# Nanobody mutations at a strand and helix site on a DUF433 protein

The target, a DUF433 domain-containing protein from Chloroflexota, presents a chemically mixed site. Aliphatic and aromatic side chains lie between a strand and loop bearing hydroxyl and acidic groups and a helical face rich in glutamine. A binder must cover nonpolar surface without leaving buried polar groups unpaired. All structures and binding effects here come from calculation rather than experiment.

Target sequence: MIPAAPTITIPLHTDEEGVIRVGKSRVRLEQIIHAYYLGETPEGIVDSFPSLTTSDVYAVVAYYLANRQAVDAYVRQRDEQVEQIIHEMQSNLTPEARDLRTRLRAYKDDQKKHQ

Starting nanobody (VHH): QVQLVESGGGSVQAGGSLRLSCAASGNIDIVLMYGWFRQGPGKEREGVASILVVLGDTYYTDSVKGRFTISQDNAKNTIYLQMNSLKPEDTAMYFCAGGRRLRPKALKVEQYDYWGRGTQVTVSS

Modelled complex:
Amino acid sequence: MIPAAPTITIPLHTDEEGVIRVGKSRVRLEQIIHAYYLGETPEGIVDSFPSLTTSDVYAVVAYYLANRQAVDAYVRQRDEQVEQIIHEMQSNLTPEARDLRTRLRAYKDDQKKHQ
Amino acid sequence: QVQLVESGGGSVQAGGSLRLSCAASGNIDIVLMYGWFRQGPGKEREGVASILVVLGDTYYTDSVKGRFTISQDNAKNTIYLQMNSLKPEDTAMYFCAGGRRLRPKALKVEQYDYWGRGTQVTVSS
Repeated sequence: MIPAAPTITIPLHTDEEGVIRVGKSRVRLEQIIHAYYLGETPEGIVDSFPSLTTSDVYAVVAYYLANRQAVDAYVRQRDEQVEQIIHEMQSNLTPEARDLRTRLRAYKDDQKKHQ
Repeated sequence: QVQLVESGGGSVQAGGSLRLSCAASGNIDIVLMYGWFRQGPGKEREGVASILVVLGDTYYTDSVKGRFTISQDNAKNTIYLQMNSLKPEDTAMYFCAGGRRLRPKALKVEQYDYWGRGTQVTVSS
């Protein structure tokens, strides 16, 4: 049976810190968008983020394609916030701690792809 | 830069309605939230309503809940404040604001980066 007025709810919400998250998970919207930009299919994204359903990921990608300008602006702002945090940490770090932060940043970039 | 221009202010009897408009222009694709603020005589500027651009969530200060509605029309780059059941205490200069950082419940002046010049709303008893 097909509902007379079928709708789906896009599984996105903004938490109290202003972070947009997906479904009932801790996955952030920008993680999905970054994976999509790297060429991952929705199915590949689900493999990387097993707390999400295939329906969740397809809905998020569809929402993104319909709202590119706003979502791109949001993702850029999130990336800038991360860079600002890194910059503030750099101003207080020894050379050894700075090296560790660089390695952690590379790890977080890899984690976005495989979460 | 981002430019915000308010319109729709005026005088109205208590119980009446007004709709404010805020036309946004310039580099507006970096604006992730909009707000309406007001400042009465001798008072500090206070948040009235805000809207998040991406998902469209809205927030209101308690004194206007149920009476005011913030909305956006992305095709016209315009943000509205529908004000119903107006009271004399709603008399103020009303300002549109835009913010680059997405924040829920964004009703604080320091959370906004861009400001209009304001439009006067006067509610007589």

Numbering is sequential along each chain. Mutations are always in the nanobody, and each mutant is built from and compared with the current lead, initially the starting design.

## L32V/P104Y

L32 in CDR1 rests against target A73, Y74 and Q77, while P104 in CDR3 meets target T14, E16 and G18. Predicted binding is far weaker, with no reliable placement of the nanobody. Shorter reach at 32 or a bulky ring at 104 could be responsible.

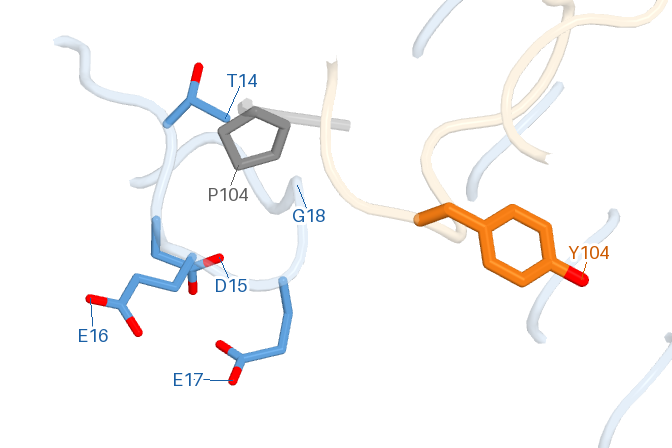
P104Y overlaid on the lead's pose, with the old side chain gray, the new one orange and target T14 to G18 blue. Each close-up shows one of several predicted models, with close polar atoms joined by dashes; some don't hold up in repeat predictions, and the text doesn't count them.

## L32G/D57N

This mutant removes the L32 side chain from the target helix and neutralizes D57, a CDR2 residue hydrogen-bonded to target T14. It scores far below the lead, and its position is uncertain. Lost packing and a weaker hydrogen-bond acceptor are both plausible causes.

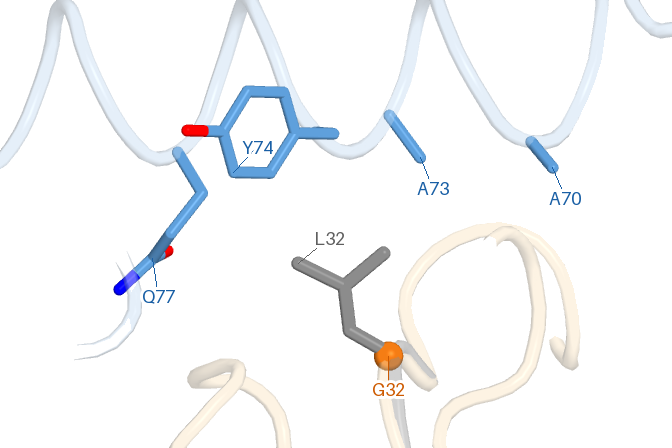
L32G overlaid on the lead's pose beside target A70, A73, Y74 and Q77.

## L55W/R101L

L55 in CDR2 nestles among target L12, H13, I20 and Y63, and R101 in CDR3 lies along target Q77 and Q81. Computed binding drops sharply, leaving no dependable pose. Tryptophan may overfill the leucine's space, or leucine may suit the glutamines poorly.

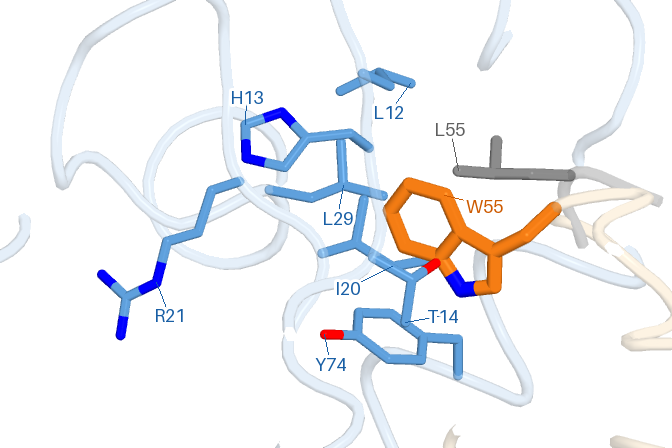
L55W overlaid on the lead's pose among target L12, H13, T14, I20 and Y74.

## L32A/R100N/P104Y

Besides L32 on the target helix and P104 at the target loop, this mutant changes R100, which grazes target Q77. It is a much poorer predicted binder, without a settled pose. It again combines a smaller residue 32 with Y104, so their effects remain entangled.

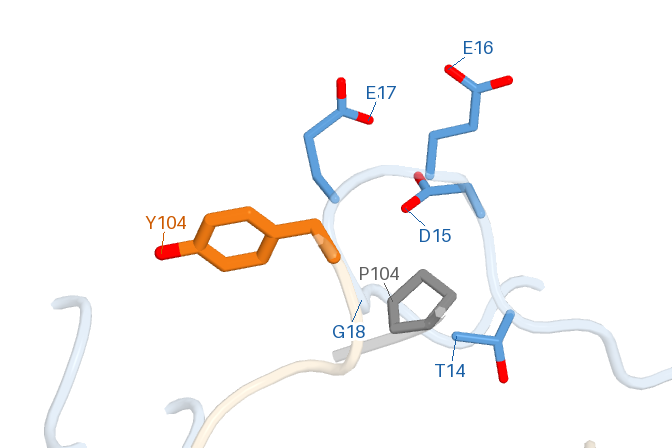
P104Y overlaid on the lead's pose near target T14, D15, E16 and G18.

## L52N

L52 in CDR2 presses against target T14. Computed binding goes up, making this mutant the current lead. N52 hydrogen-bonds to T14, suggesting that an amide suits the threonine better than hydrocarbon does. Elsewhere, V54 trades target A70 for V71, P104 trades target G18 for D15, and L32 leaves target A73.

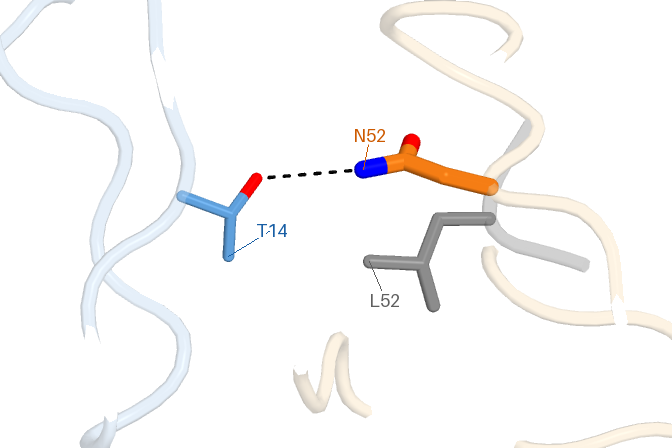
L52N beside target T14.

## D29E/L55A/R101Y

In the current lead, D29 in CDR1 hydrogen-bonds to target Q69, L55 retains its largely nonpolar surroundings, and R101 only brushes target Q77 and Q81. Together the mutations are expected to hurt greatly, and no convincing pose emerges. Alanine probably leaves a gap at 55, although either accompanying mutation could contribute.

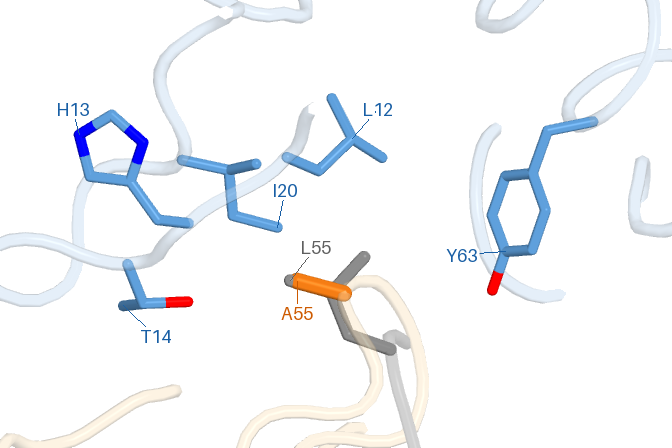
L55A with target L12, H13, T14, I20 and Y63.

## V54T/L55I/P104R

V54 in CDR2 contacts target I20, V71 and Y74, and its backbone hydrogen-bonds to target Y63, which L55 also touches. P104 meets target D15 and E16. This mutant scores far below the lead. T54 keeps the valine's contacts and R104 forms a salt bridge with E16, but I55 loses Y63. Altered branching at 55 or a hydroxyl in nonpolar surroundings at 54 may explain the drop.

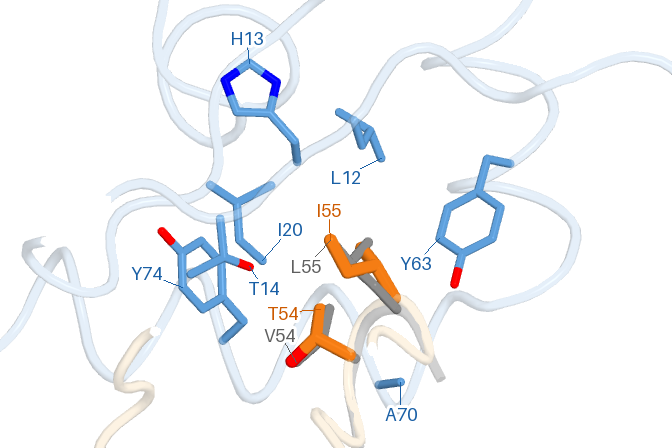
V54T/L55I among target L12, I20, Y63 and Y74.

## P104R/D113Q

P104 borders the target's acidic D15 and E16, whereas D113 in CDR3 has no stable target contact. Predicted binding is essentially unchanged, and the lead stays. R104 touches target T14, D15 and E16, again with a salt bridge to E16. Arginine thus appears tolerated, pointing to V54T/L55I as the source of the preceding loss.

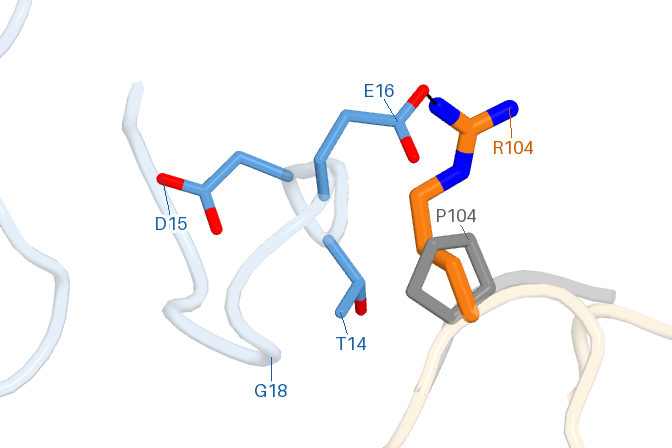
P104R near target T14, D15, E16 and G18.

## I30D/L32N

I30 in CDR1 skims target Q77, and L32 lies against target Y74 and Q77. The mutant scores about level with the lead and is not retained. N32 and the D30 backbone hydrogen-bond to Q77, while D29 gains target A73 and V54 loses target V71. Polar bonding may offset lost packing, so leucine is not the only option at 32.

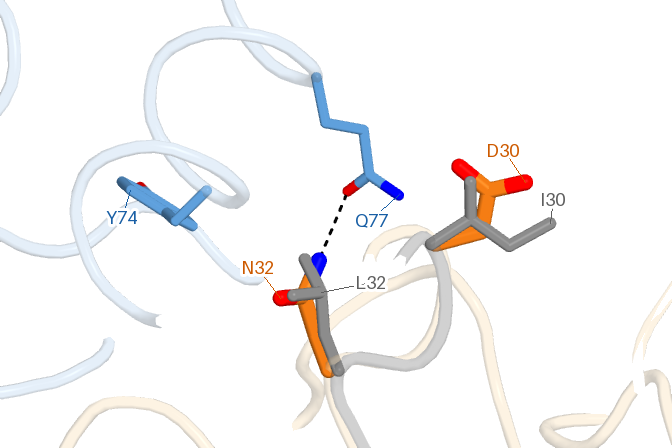
I30D/L32N beside target Y74 and Q77.

## I30V/R100G/P104D

I30 lightly touches target Q77, the R100 backbone hydrogen-bonds to it, and P104 meets target D15 and E16. Computed binding goes down. The V30 backbone bonds to Q77, G100 scarcely reaches it, and D104 contacts only E16. Repulsion between these acids is a likely factor, as is glycine's added flexibility.

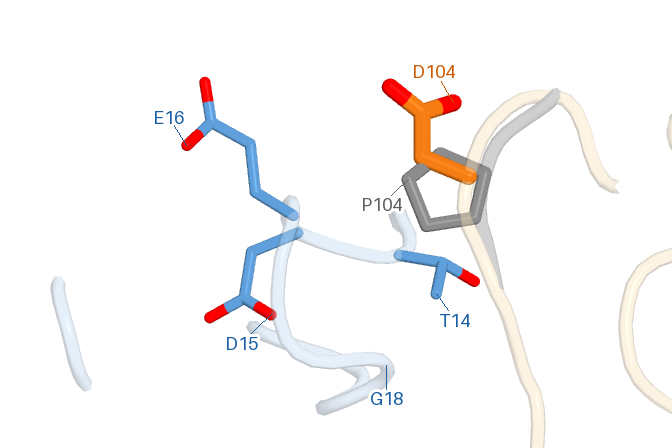
P104D near target T14, D15, E16 and G18.

## V54Y/L55W

V54 and L55 together cover the target's nonpolar patch around I20 and Y63. Predicted binding is much weaker, and the nanobody cannot be placed reliably. The adjacent aromatic rings probably demand more room than the patch offers.

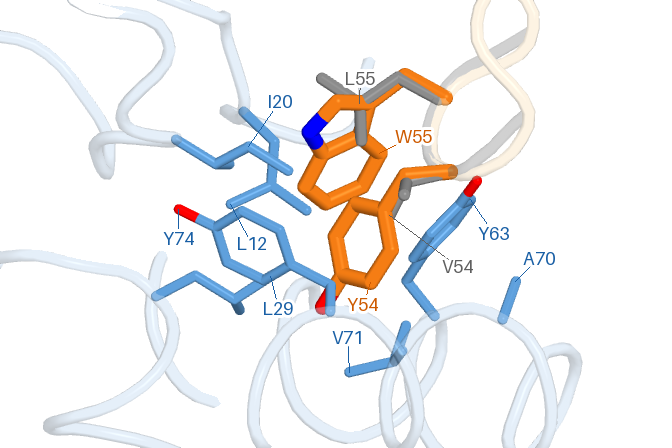
V54Y/L55W overlaid on the lead's pose among target L12, I20, Y63, V71 and Y74.

## V54I/L102T

V54 and the CDR3 residue L102 both contact target I20 and Y74, with L102 also reaching target G18. The result is a far poorer predicted binder with an unresolved pose. Crowding at 54 is one possibility, but this pair cannot separate it from the change at 102.

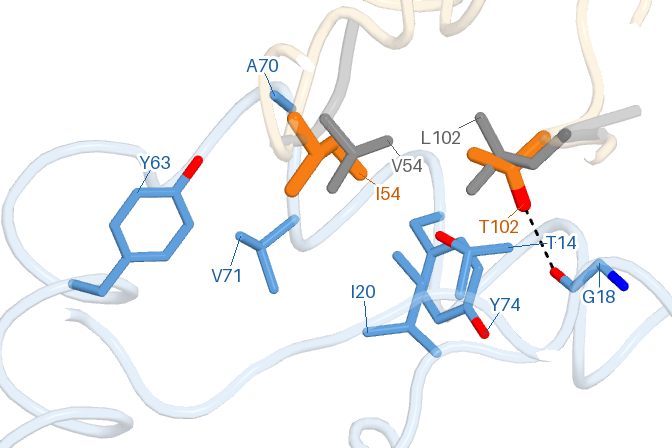
V54I/L102T with target G18, I20, Y63, V71 and Y74.

## R100Q

R100 hydrogen-bonds to target Q77 through its backbone. Computed binding holds roughly steady, and the lead is unchanged. Q100 makes the same bond, suggesting that the arginine's charge matters little.

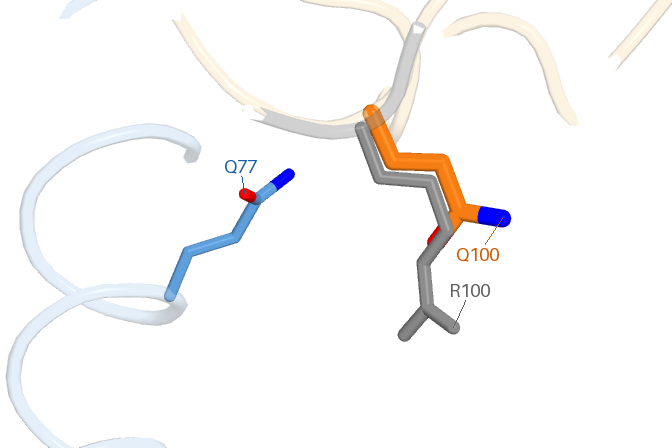
R100Q beside target Q77.

## N52L/L102V

N52 hydrogen-bonds to target T14, and L102 contacts target G18, I20 and Y74. The mutant scores below the lead. L52 merely rests against T14, and V102 loses I20. V54 shifts from target V71 and Y74 to A70, ceding its backbone bond with target Y63 to L55, while L32 regains target A73. Reversing the earlier gain at 52 may suffice to explain the decline.

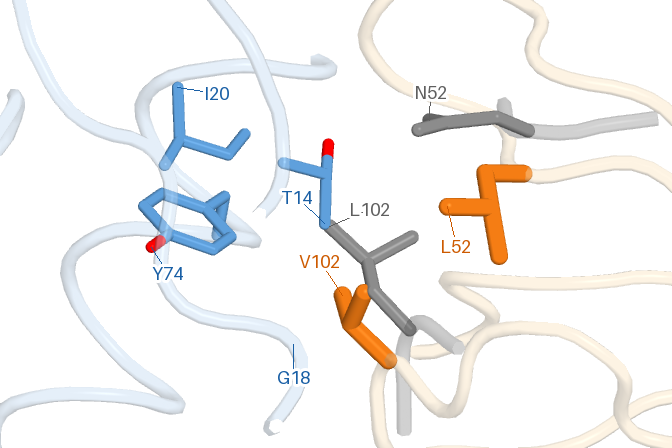
N52L/L102V with target T14, G18, I20 and Y74.

## L55V/P104H

L55 touches target L12, H13, I20 and Y63, while P104 adjoins target D15 and E16. Predicted binding is far weaker. V55 retains only L12 and I20. H104 hydrogen-bonds to the D15 backbone, and other contacts form with target A73 and Q77. These additions apparently cannot compensate for the shorter side chain at 55, though histidine may carry its own cost.

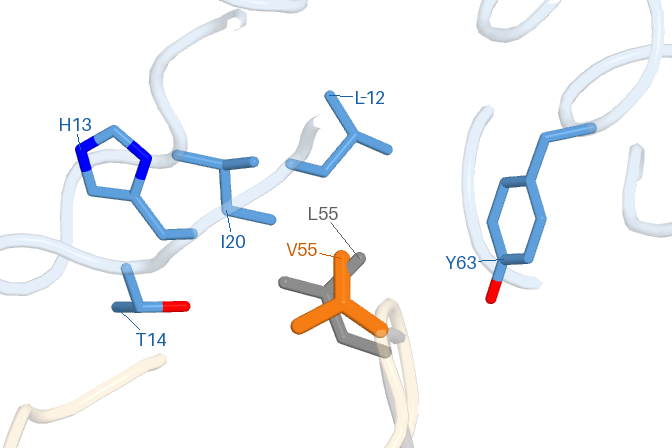
L55V among target L12, H13, T14, I20 and Y63.

## D57E/P104K/Q111E

In the current lead, neither D57 nor the CDR3 residue Q111 contacts the target consistently, and P104 meets target D15 and E16. This combination is a better predicted binder and becomes the lead. E57 hydrogen-bonds to target T14, including its backbone, K104 forms a salt bridge with E16, and E111 makes no lasting contact. D29 and L32 also pack against target Q69 and A73, respectively. Glutamate's longer reach may matter, since R104 made a similar bridge without a net gain, but no mutation is isolated.

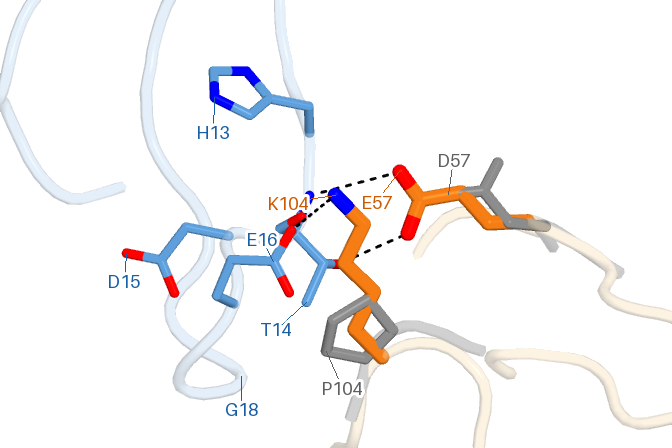
D57E/P104K near target H13, T14, D15 and E16.

## I28T/L102T

I28 in CDR1 has no persistent target contact, while L102 now lies against target T14, I20 and Y74. Computed binding goes up, and both mutations are kept. T28 still makes no steady contact, but T102 hydrogen-bonds to the target G18 backbone and retains Y74. R101 gains target Q81, and R100 loses its bond to target Q77. The new polar contact plausibly helps, although T28 could act indirectly. The earlier loss with L102T may therefore reflect V54I or the different background.

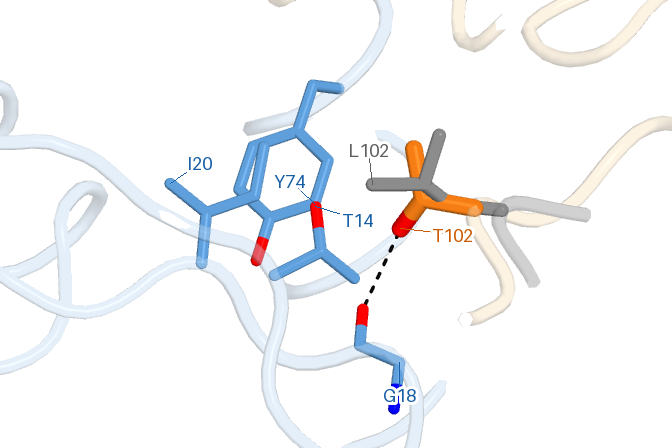
L102T with target T14, G18, I20 and Y74.

## The resulting design and the target's preferences

The best design overall carries I28T/L52N/D57E/L102T/P104K/Q111E. Its predicted binding is far stronger than that of the starting design, and its interface is modelled with confidence.

Final nanobody: QVQLVESGGGSVQAGGSLRLSCAASGNTDIVLMYGWFRQGPGKEREGVASINVVLGETYYTDSVKGRFTISQDNAKNTIYLQMNSLKPEDTAMYFCAGGRRTRKKALKVEEYDYWGRGTQVTVSS

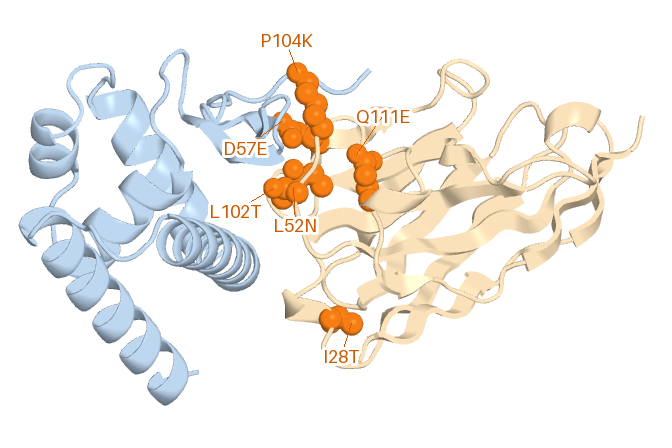
The whole final complex, with the target pale blue, the nanobody pale orange and side chains differing from the start as orange spheres.

The predictions favor a compact nonpolar core, with nanobody V54 against target I20 and Y74 and nanobody L55 among target L12, H13, I20 and Y63. Every mutant altering either position scores far lower, though each also carries other changes.

Around this core, they favor polar partners. Asparagine at 52, bonded to target T14, has the most direct support. Glutamate at 57 for target T14, threonine at 102 for the target G18 backbone and lysine at 104 for target E16 are favored in combinations. Along the target helix, nanobody L32 and R101 supply packing, with asparagine tolerated at 32 alongside D30.

On these predictions, the changes to avoid are resizing, reshaping or adding polarity to residues 54 and 55, shrinking 32 without supplying a hydrogen bond, and placing an acid or aromatic ring at 104.